Interviewer: The target is an archaeal polymerase nucleotidyl transferase domain-containing protein.

Its sequence is: MSSAEFLVKEARRRAEVFRNLRHYLERLADVIARLDPSAEVYLFGSVAENRHLLSSDIDILVVSEKKPGEVLAELWRKGFGDPFEVHVVAADALEDYRRRTTLVKINQPAEGK

The starting nanobody, numbered sequentially along the chain, is: QVQLVESGGGLVQAGGSLRLSCAASGSTPDILVMGWYRQAPGKQRELVAAIFGDDFTFYADSVKGRFTISRGNAKNTVYLQMNSLSVEDTAVYYCAASTTLSLGFLNSTNRNPYWGQGTQVTVSS

Computed backbone of the complex, before any changes:
Amino acid sequence: MSSAEFLVKEARRRAEVFRNLRHYLERLADVIARLDPSAEVYLFGSVAENRHLLSSDIDILVVSEKKPGEVLAELWRKGFGDPFEVHVVAADALEDYRRRTTLVKINQPAEGK
Amino acid sequence: QVQLVESGGGLVQAGGSLRLSCAASGSTPDILVMGWYRQAPGKQRELVAAIFGDDFTFYADSVKGRFTISRGNAKNTVYLQMNSLSVEDTAVYYCAASTTLSLGFLNSTNRNPYWGQGTQVTVSS
Repeated sequence: MSSAEFLVKEARRRAEVFRNLRHYLERLADVIARLDPSAEVYLFGSVAENRHLLSSDIDILVVSEKKPGEVLAELWRKGFGDPFEVHVVAADALEDYRRRTTLVKINQPAEGK
Repeated sequence: QVQLVESGGGLVQAGGSLRLSCAASGSTPDILVMGWYRQAPGKQRELVAAIFGDDFTFYADSVKGRFTISRGNAKNTVYLQMNSLSVEDTAVYYCAASTTLSLGFLNSTNRNPYWGQGTQVTVSS
């Protein structure tokens, strides 16, 4: 694959994800729920604050007691690499994030849990 | 800044083994992820293996079962044991490291991980 072909493919990928962002966020939350039903999933950063660009990362915070590498690897295998930037923390780190940034919870199930 | 130095590359016959090493030095924030990427001529750099903290390893499907990543006692050293090598494993192998536990390390894009200069692995048929 040429450098030009790679760049076009990357730009199309990002445009597709941002155009269908709600769908991708719902799928991401579903992946996490299957891995750890008690996990919480939040959107943060420029996307959560509606000030993002197409070059922006989609910042996700996963609150889970599972090993971070296990969660990150599963999301990557399910297609949530670039432009997603996922961080995994335990519950005791959540309040530090709340103090520093806007968190928008994305795994509120329609059925109440 | 963190400096990564790879060693252990070279020429090996198909079916053979090599062990790569990478050591981090310099200003030393906690390194939380270390791993290996490789780049064959004319191809994009690809993830080979990573170790997150001390307790989780990840392998590309093409190397699973043949390669083993491990961390040294000092935590700033990573090893890649490569067994059952084939011509398709020929590439420059790059050590990579990150001070964050985030998905960016697994992405093919360079999202501020530290990189070594690379070591050549050549597998002859």

Designer: All structures and binding effects here are predicted by computation, and none is measured.

Interviewer: What do the binder edits Phe52Tyr in CDR2 and Gly104Tyr in CDR3 do?

Designer: This mutant scores below the start, which remains the running best. Phe52 originally rests on the target's Gly69 and Leu72, while the Gly104 backbone hydrogen-bonds to target Glu85. The edits add a hydroxyl and a whole ring, but without a reliable pose, neither can be singled out.

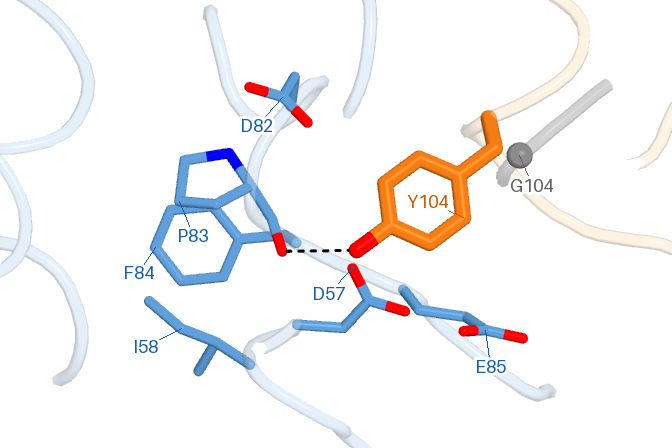
Gly104Tyr is shown with the old residue gray, the new one orange, and target residues including Asp57 and Glu85 blue. Only one of the repeated predictions is pictured each time, with dashes for its possible hydrogen bonds; the discussion ignores those that don't recur across predictions.

Interviewer: How about Phe52Leu, Leu106Ala and Arg111His?

Designer: That is a poorer predicted binder. In the start, CDR3's Leu106 lies against target Trp76, and Arg111 forms a salt bridge with target Asp57. Trimming hydrophobic side chains and weakening that charge could both cost something, though the mutant's placement is uncertain.

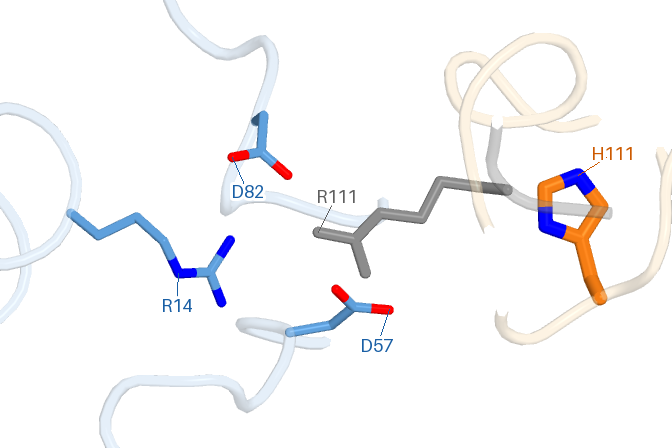
Arg111His is overlaid on the earlier design's pose, beside target Arg14, Asp57 and Asp82.

Interviewer: And Phe56Asn, Leu103Phe and Arg111Gln?

Designer: The modelled interface deteriorates. The binder's Leu103 normally nestles among target Leu72, Trp76 and Val86, pairing its backbone with that of Val86. A rigid ring may fit poorly there, but no dependable pose emerges, and the other edits could equally be responsible.

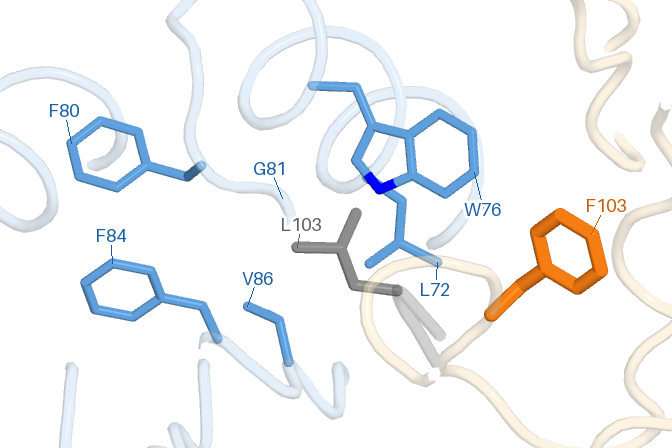
Leu103Phe appears among target Leu72, Trp76, Phe80 and Val86.

Interviewer: What happens with Phe56Thr and Gly104Arg?

Designer: This mutant comes out ahead in the prediction and becomes the running best. Arg104 forms salt bridges with target Asp57 and Glu85, where glycine offers only a backbone hydrogen bond. Thr56 keeps the packing on target Gly69 and Glu70 but gives up Ala73. Nearby, binder Asp54 now meets target Lys67 and hydrogen-bonds to the Gly69 backbone. Charge pairing and a closer CDR2 fit may both contribute.

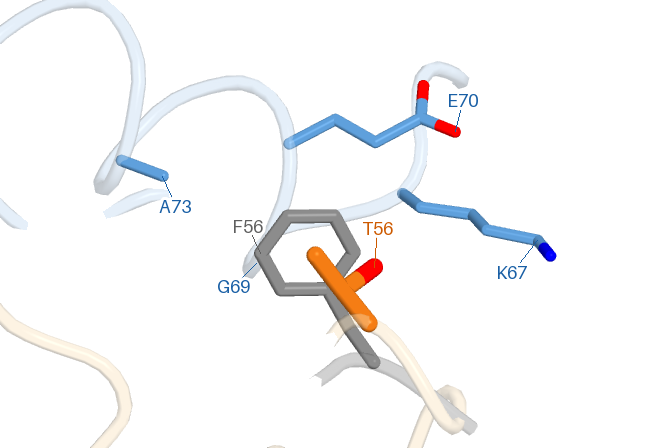
Phe56Thr is drawn with target Lys67, Gly69, Glu70 and Ala73.

Interviewer: What about Thr56Arg alone?

Designer: It scores far below the running best. Threonine sits against the target helix at Gly69 and Glu70, whereas arginine leaves the binder without a convincing placement. A long, positive side chain may be unwelcome near target Lys67, despite the neighbouring glutamate.

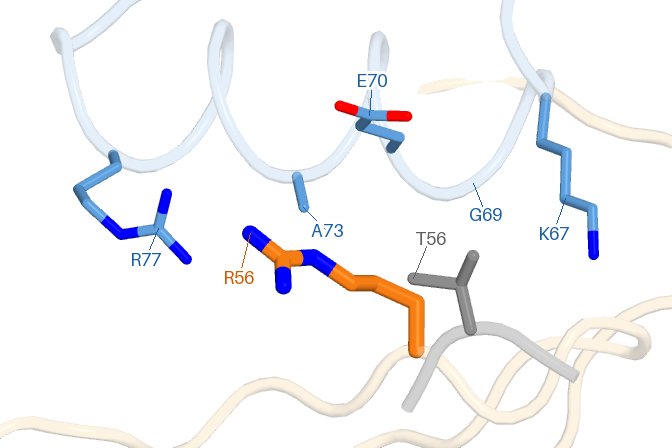
Thr56Arg is shown near target Lys67, Glu70 and Arg77.

Interviewer: How do Ser102Arg, Arg104Lys and Leu106Ile fare?

Designer: They come out behind in the prediction. In the running best, Ser102 and Arg104 both engage target Glu85, and Leu106 holds target Trp76 through packing and a backbone hydrogen bond. Lysine keeps the charge and isoleucine the hydrophobicity, so altered shape or crowding at 102 may matter, but the new pose is unresolved.

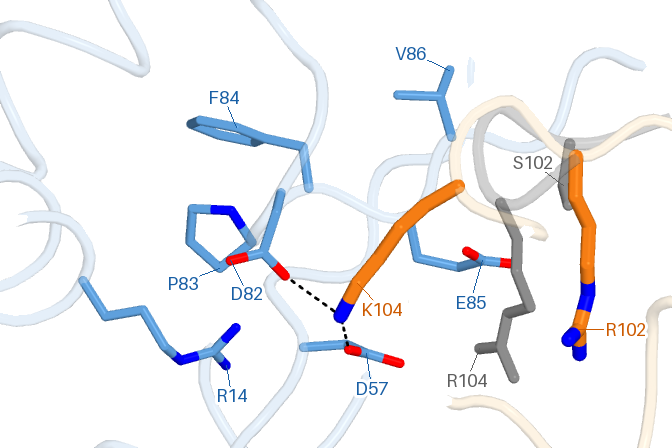
Arg104Lys and Ser102Arg appear with target Asp57, Asp82 and Glu85.

Interviewer: And Thr56Tyr with Leu106Thr?

Designer: The result is a poorer predicted binder, with no trustworthy pose. It returns a ring to the spot facing target Gly69 and Glu70 and offers target Trp76 a smaller, more polar partner. Either could be the problem.

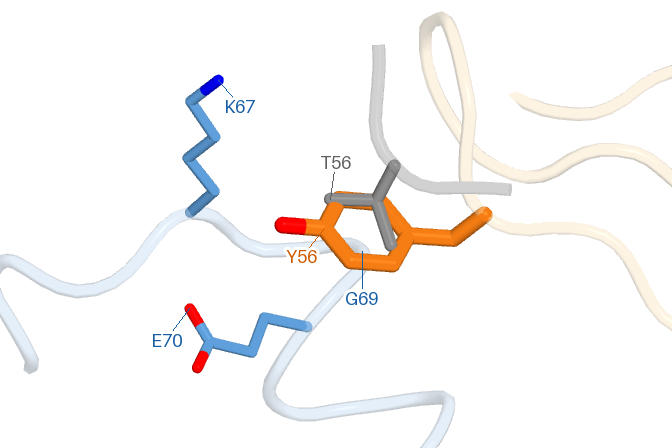
Thr56Tyr is drawn beside target Lys67, Gly69 and Glu70.

Interviewer: What does Asp30Ser in CDR1 do?

Designer: It scores about level with the running best and is not kept. Neither side chain touches the target consistently. Elsewhere, binder Arg111 trades its salt bridge with target Asp57 for bridges with Glu10 and Asp82, to no evident benefit.

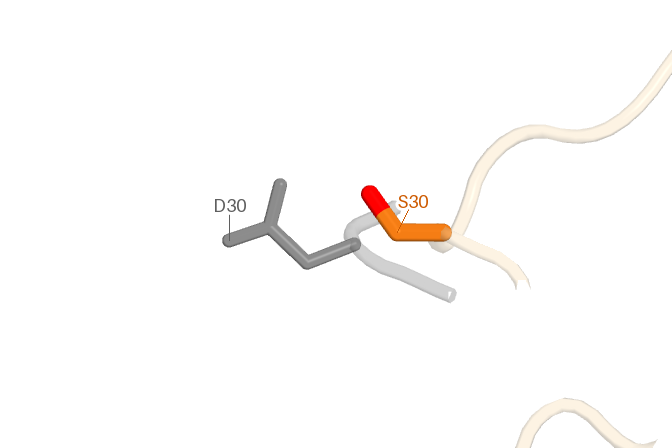
Asp30Ser is shown with no target residue close enough to draw.

Interviewer: And Phe58Ala in CDR2?

Designer: The modelled interface improves greatly, making this the running best. Phe58 spreads across target Ala73, Trp76 and Arg77, while alanine touches only Trp76. This edit stands alone, so it earns the credit. The ring may crowd the helix, with a methyl group letting the binder settle more comfortably.

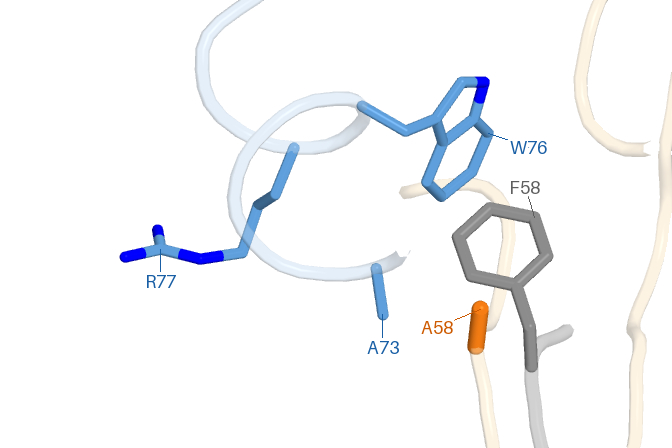
Phe58Ala appears against target Ala73, Trp76 and Arg77.

Interviewer: What comes of Pro29Ser, Thr99Ser, Leu101Tyr and Asn112Ala?

Designer: That mutant scores below the running best. Tyr101 covers target Pro68 and Leu72 just as leucine does, and the other positions make no lasting contact before or after. The contacts don't explain the decline.

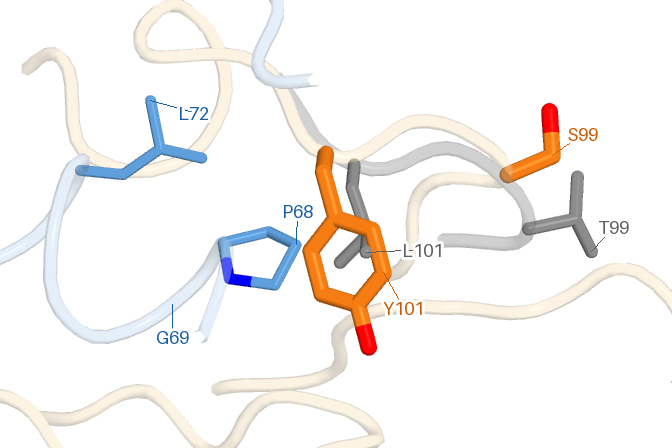
Leu101Tyr and Thr99Ser are shown with target Pro68, Gly69 and Leu72.

Interviewer: How does Asp54Val fare?

Designer: It comes out behind in the prediction. Valine loses the aspartate's contact with target Lys67 and its hydrogen bond to the Gly69 backbone. Binder Asp55 picks up a salt bridge with Lys67, but this apparently cannot replace a polar anchor at the start of the helix.

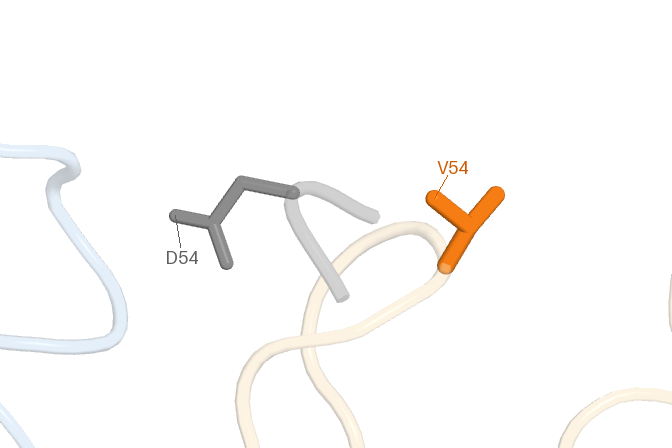
Asp54Val is shown with the old binder overlaid on the new pose and no target residue near enough to draw.

Interviewer: What about Thr56Lys, Leu101His, Ser102Thr and Leu106Phe?

Designer: The modelled interface deteriorates sharply, and the binder has no clear placement. The replaced leucines cover target Pro68, Leu72 and Trp76, and the serine bonds to target Glu85. Lys56 recalls the unfavorable arginine at that position, but any of these edits could contribute.

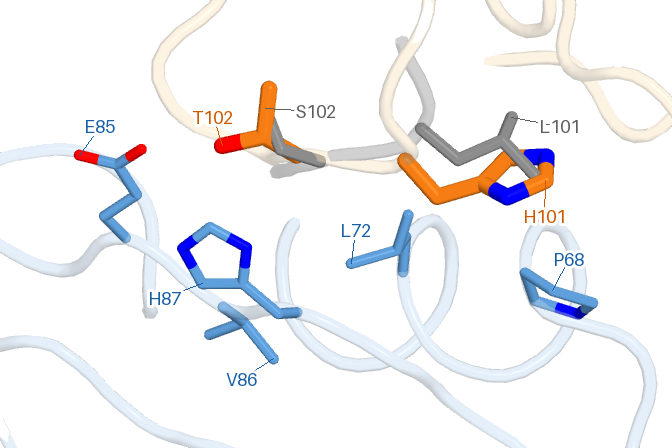
Leu101His and Ser102Thr appear near target Pro68, Leu72, Glu85 and His87.

Interviewer: And Asp54Thr, Ser102Trp and Leu106Trp?

Designer: This is a far poorer predicted binder. It replaces the side chains that hydrogen-bond to target Gly69 and Glu85 and enlarges the one lying on target Trp76. The tryptophans may overfill the CDR3 interface, although no pose is firm enough to show it.

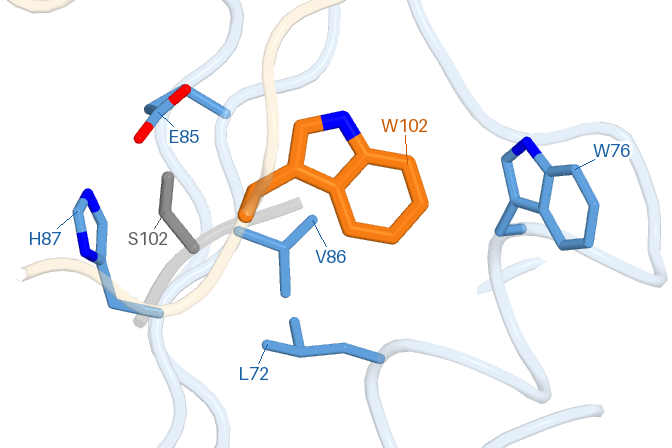
Ser102Trp is overlaid on the earlier design's pose, near target Leu72, Glu85 and His87.

Interviewer: What do Thr56Leu and Ser102Tyr give?

Designer: They score far below the running best. Small hydroxyl-bearing residues, facing target Gly69 and Glu70 on one side and Glu85 on the other, give way to larger ones. Crowding is plausible, but the new contacts cannot be assigned reliably.

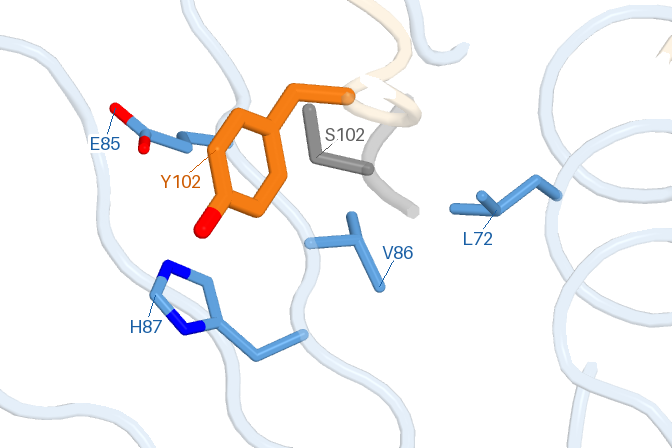
Ser102Tyr is drawn with target Leu72, Glu85, Val86 and His87.

Interviewer: How about Leu32Lys, Leu101Tyr, Asn107Ser and Thr109Pro?

Designer: This is a better predicted binder, and all its edits carry forward. Tyr101 adds target Gly69 to the leucine's contacts with Pro68 and Leu72. Ser107 only grazes the target around Gly81, where asparagine rests, and binder Leu103 now reaches that glycine. Positions 32 and 109 still lack stable contacts.

There are losses too: Ser102's hydrogen bond and Arg104's packing with target Glu85, and Leu103's backbone pairing with target Val86. Proline may reshape CDR3, but no edit is isolated, and Leu101Tyr also appears in a losing mutant.

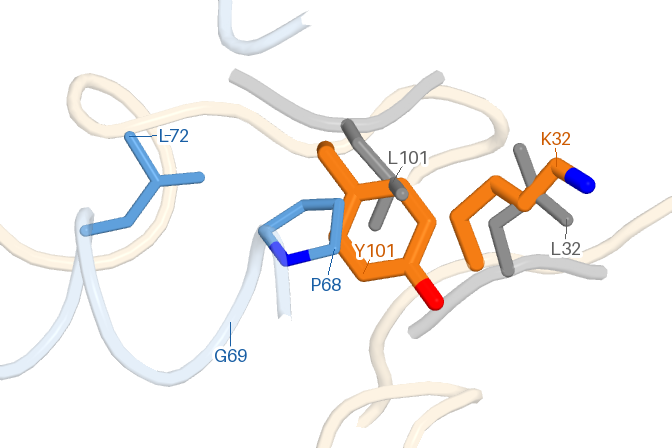
Leu101Tyr and Leu32Lys are shown with target Pro68, Gly69 and Leu72.

Interviewer: What happens with Thr56Asp, Thr100Arg, Asn110Ser and Asn112Ala?

Designer: The mutant comes out behind in the prediction. Asp56 keeps threonine's contacts and adds a salt bridge with target Lys67, while Arg100, Ser110 and Ala112 find no steady partner. Asn110's faint touch on target Phe6 disappears, and Tyr101 leaves target Leu72. The cause is unclear, but an added salt bridge evidently guarantees nothing.

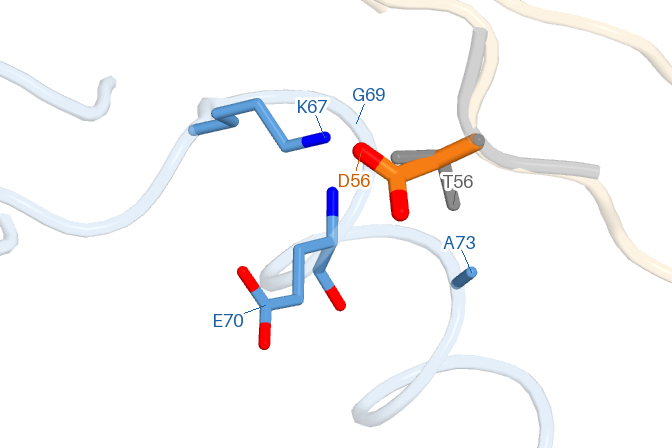
Thr56Asp appears beside target Lys67, Gly69, Glu70 and Ala73.

Interviewer: And Asp30Ser, Thr100Arg and Arg111Gly?

Designer: This mutant scores above the running best and replaces it. Unlike threonine, Arg100 reaches the target, forming a salt bridge with Glu85. Positions 30 and 111 have no persistent contact before or after, and Tyr101 again leaves target Leu72. Arg100 makes no such bridge in the previous mutant, so its role seems to depend on context. Removing Arg111 might loosen the loop or ease charge repulsion.

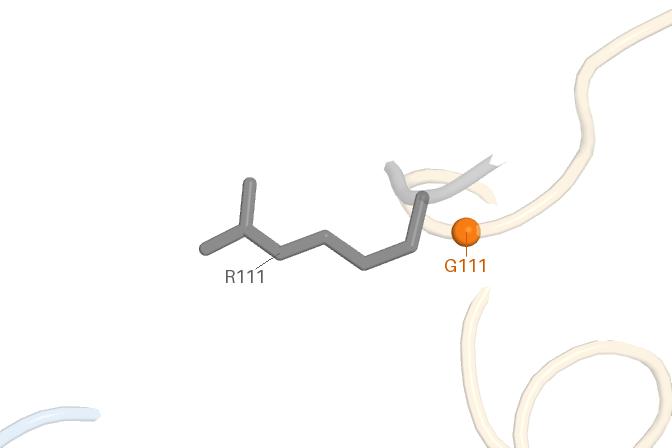
Arg111Gly is shown with no target residue within drawing range.

Interviewer: Which design is best overall?

Designer: That one, a far better predicted binder than the start, with a confidently modelled interface. It carries Asp30Ser, Leu32Lys, Phe56Thr, Phe58Ala, Thr100Arg, Leu101Tyr, Gly104Arg, Asn107Ser, Thr109Pro and Arg111Gly.

Its sequence is: QVQLVESGGGLVQAGGSLRLSCAASGSTPSIKVMGWYRQAPGKQRELVAAIFGDDTTAYADSVKGRFTISRGNAKNTVYLQMNSLSVEDTAVYYCAASTRYSLRFLSSPNGNPYWGQGTQVTVSS

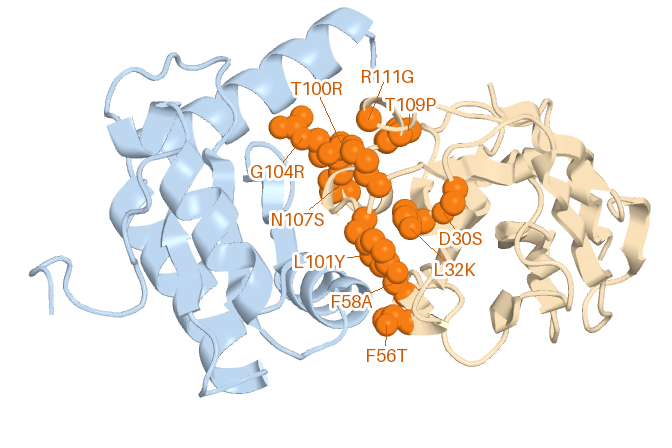
The final complex shows the target in pale blue and the binder in pale orange, with side chains that differ from the start as orange spheres.

Interviewer: What does this target want from a binder?

Designer: Along the target helix from Pro68 to Trp76, the predictions favor compact CDR2 residues beside Phe52: aspartate at 54 and threonine at 56 for hydrogen bonds to the target backbone, and alanine at 58 against Trp76. Single edits support these choices.

In CDR3, they favor leucines at 103 and 106 around target Trp76, with tyrosine or leucine at 101 over target Pro68. Arginines at 100 and 104 suit the target's acidic patch of Asp57, Asp82 and Glu85. These preferences rest on combined edits and are less certain. Framework Gln44 and Leu47 touch target Phe6 and Trp76 respectively, but are never varied.

The predictions disfavor valine at 54, arginine at 56 and phenylalanine at 58. More tentatively, they argue against enlarging Ser102 or replacing Phe52, Leu103 or Leu106.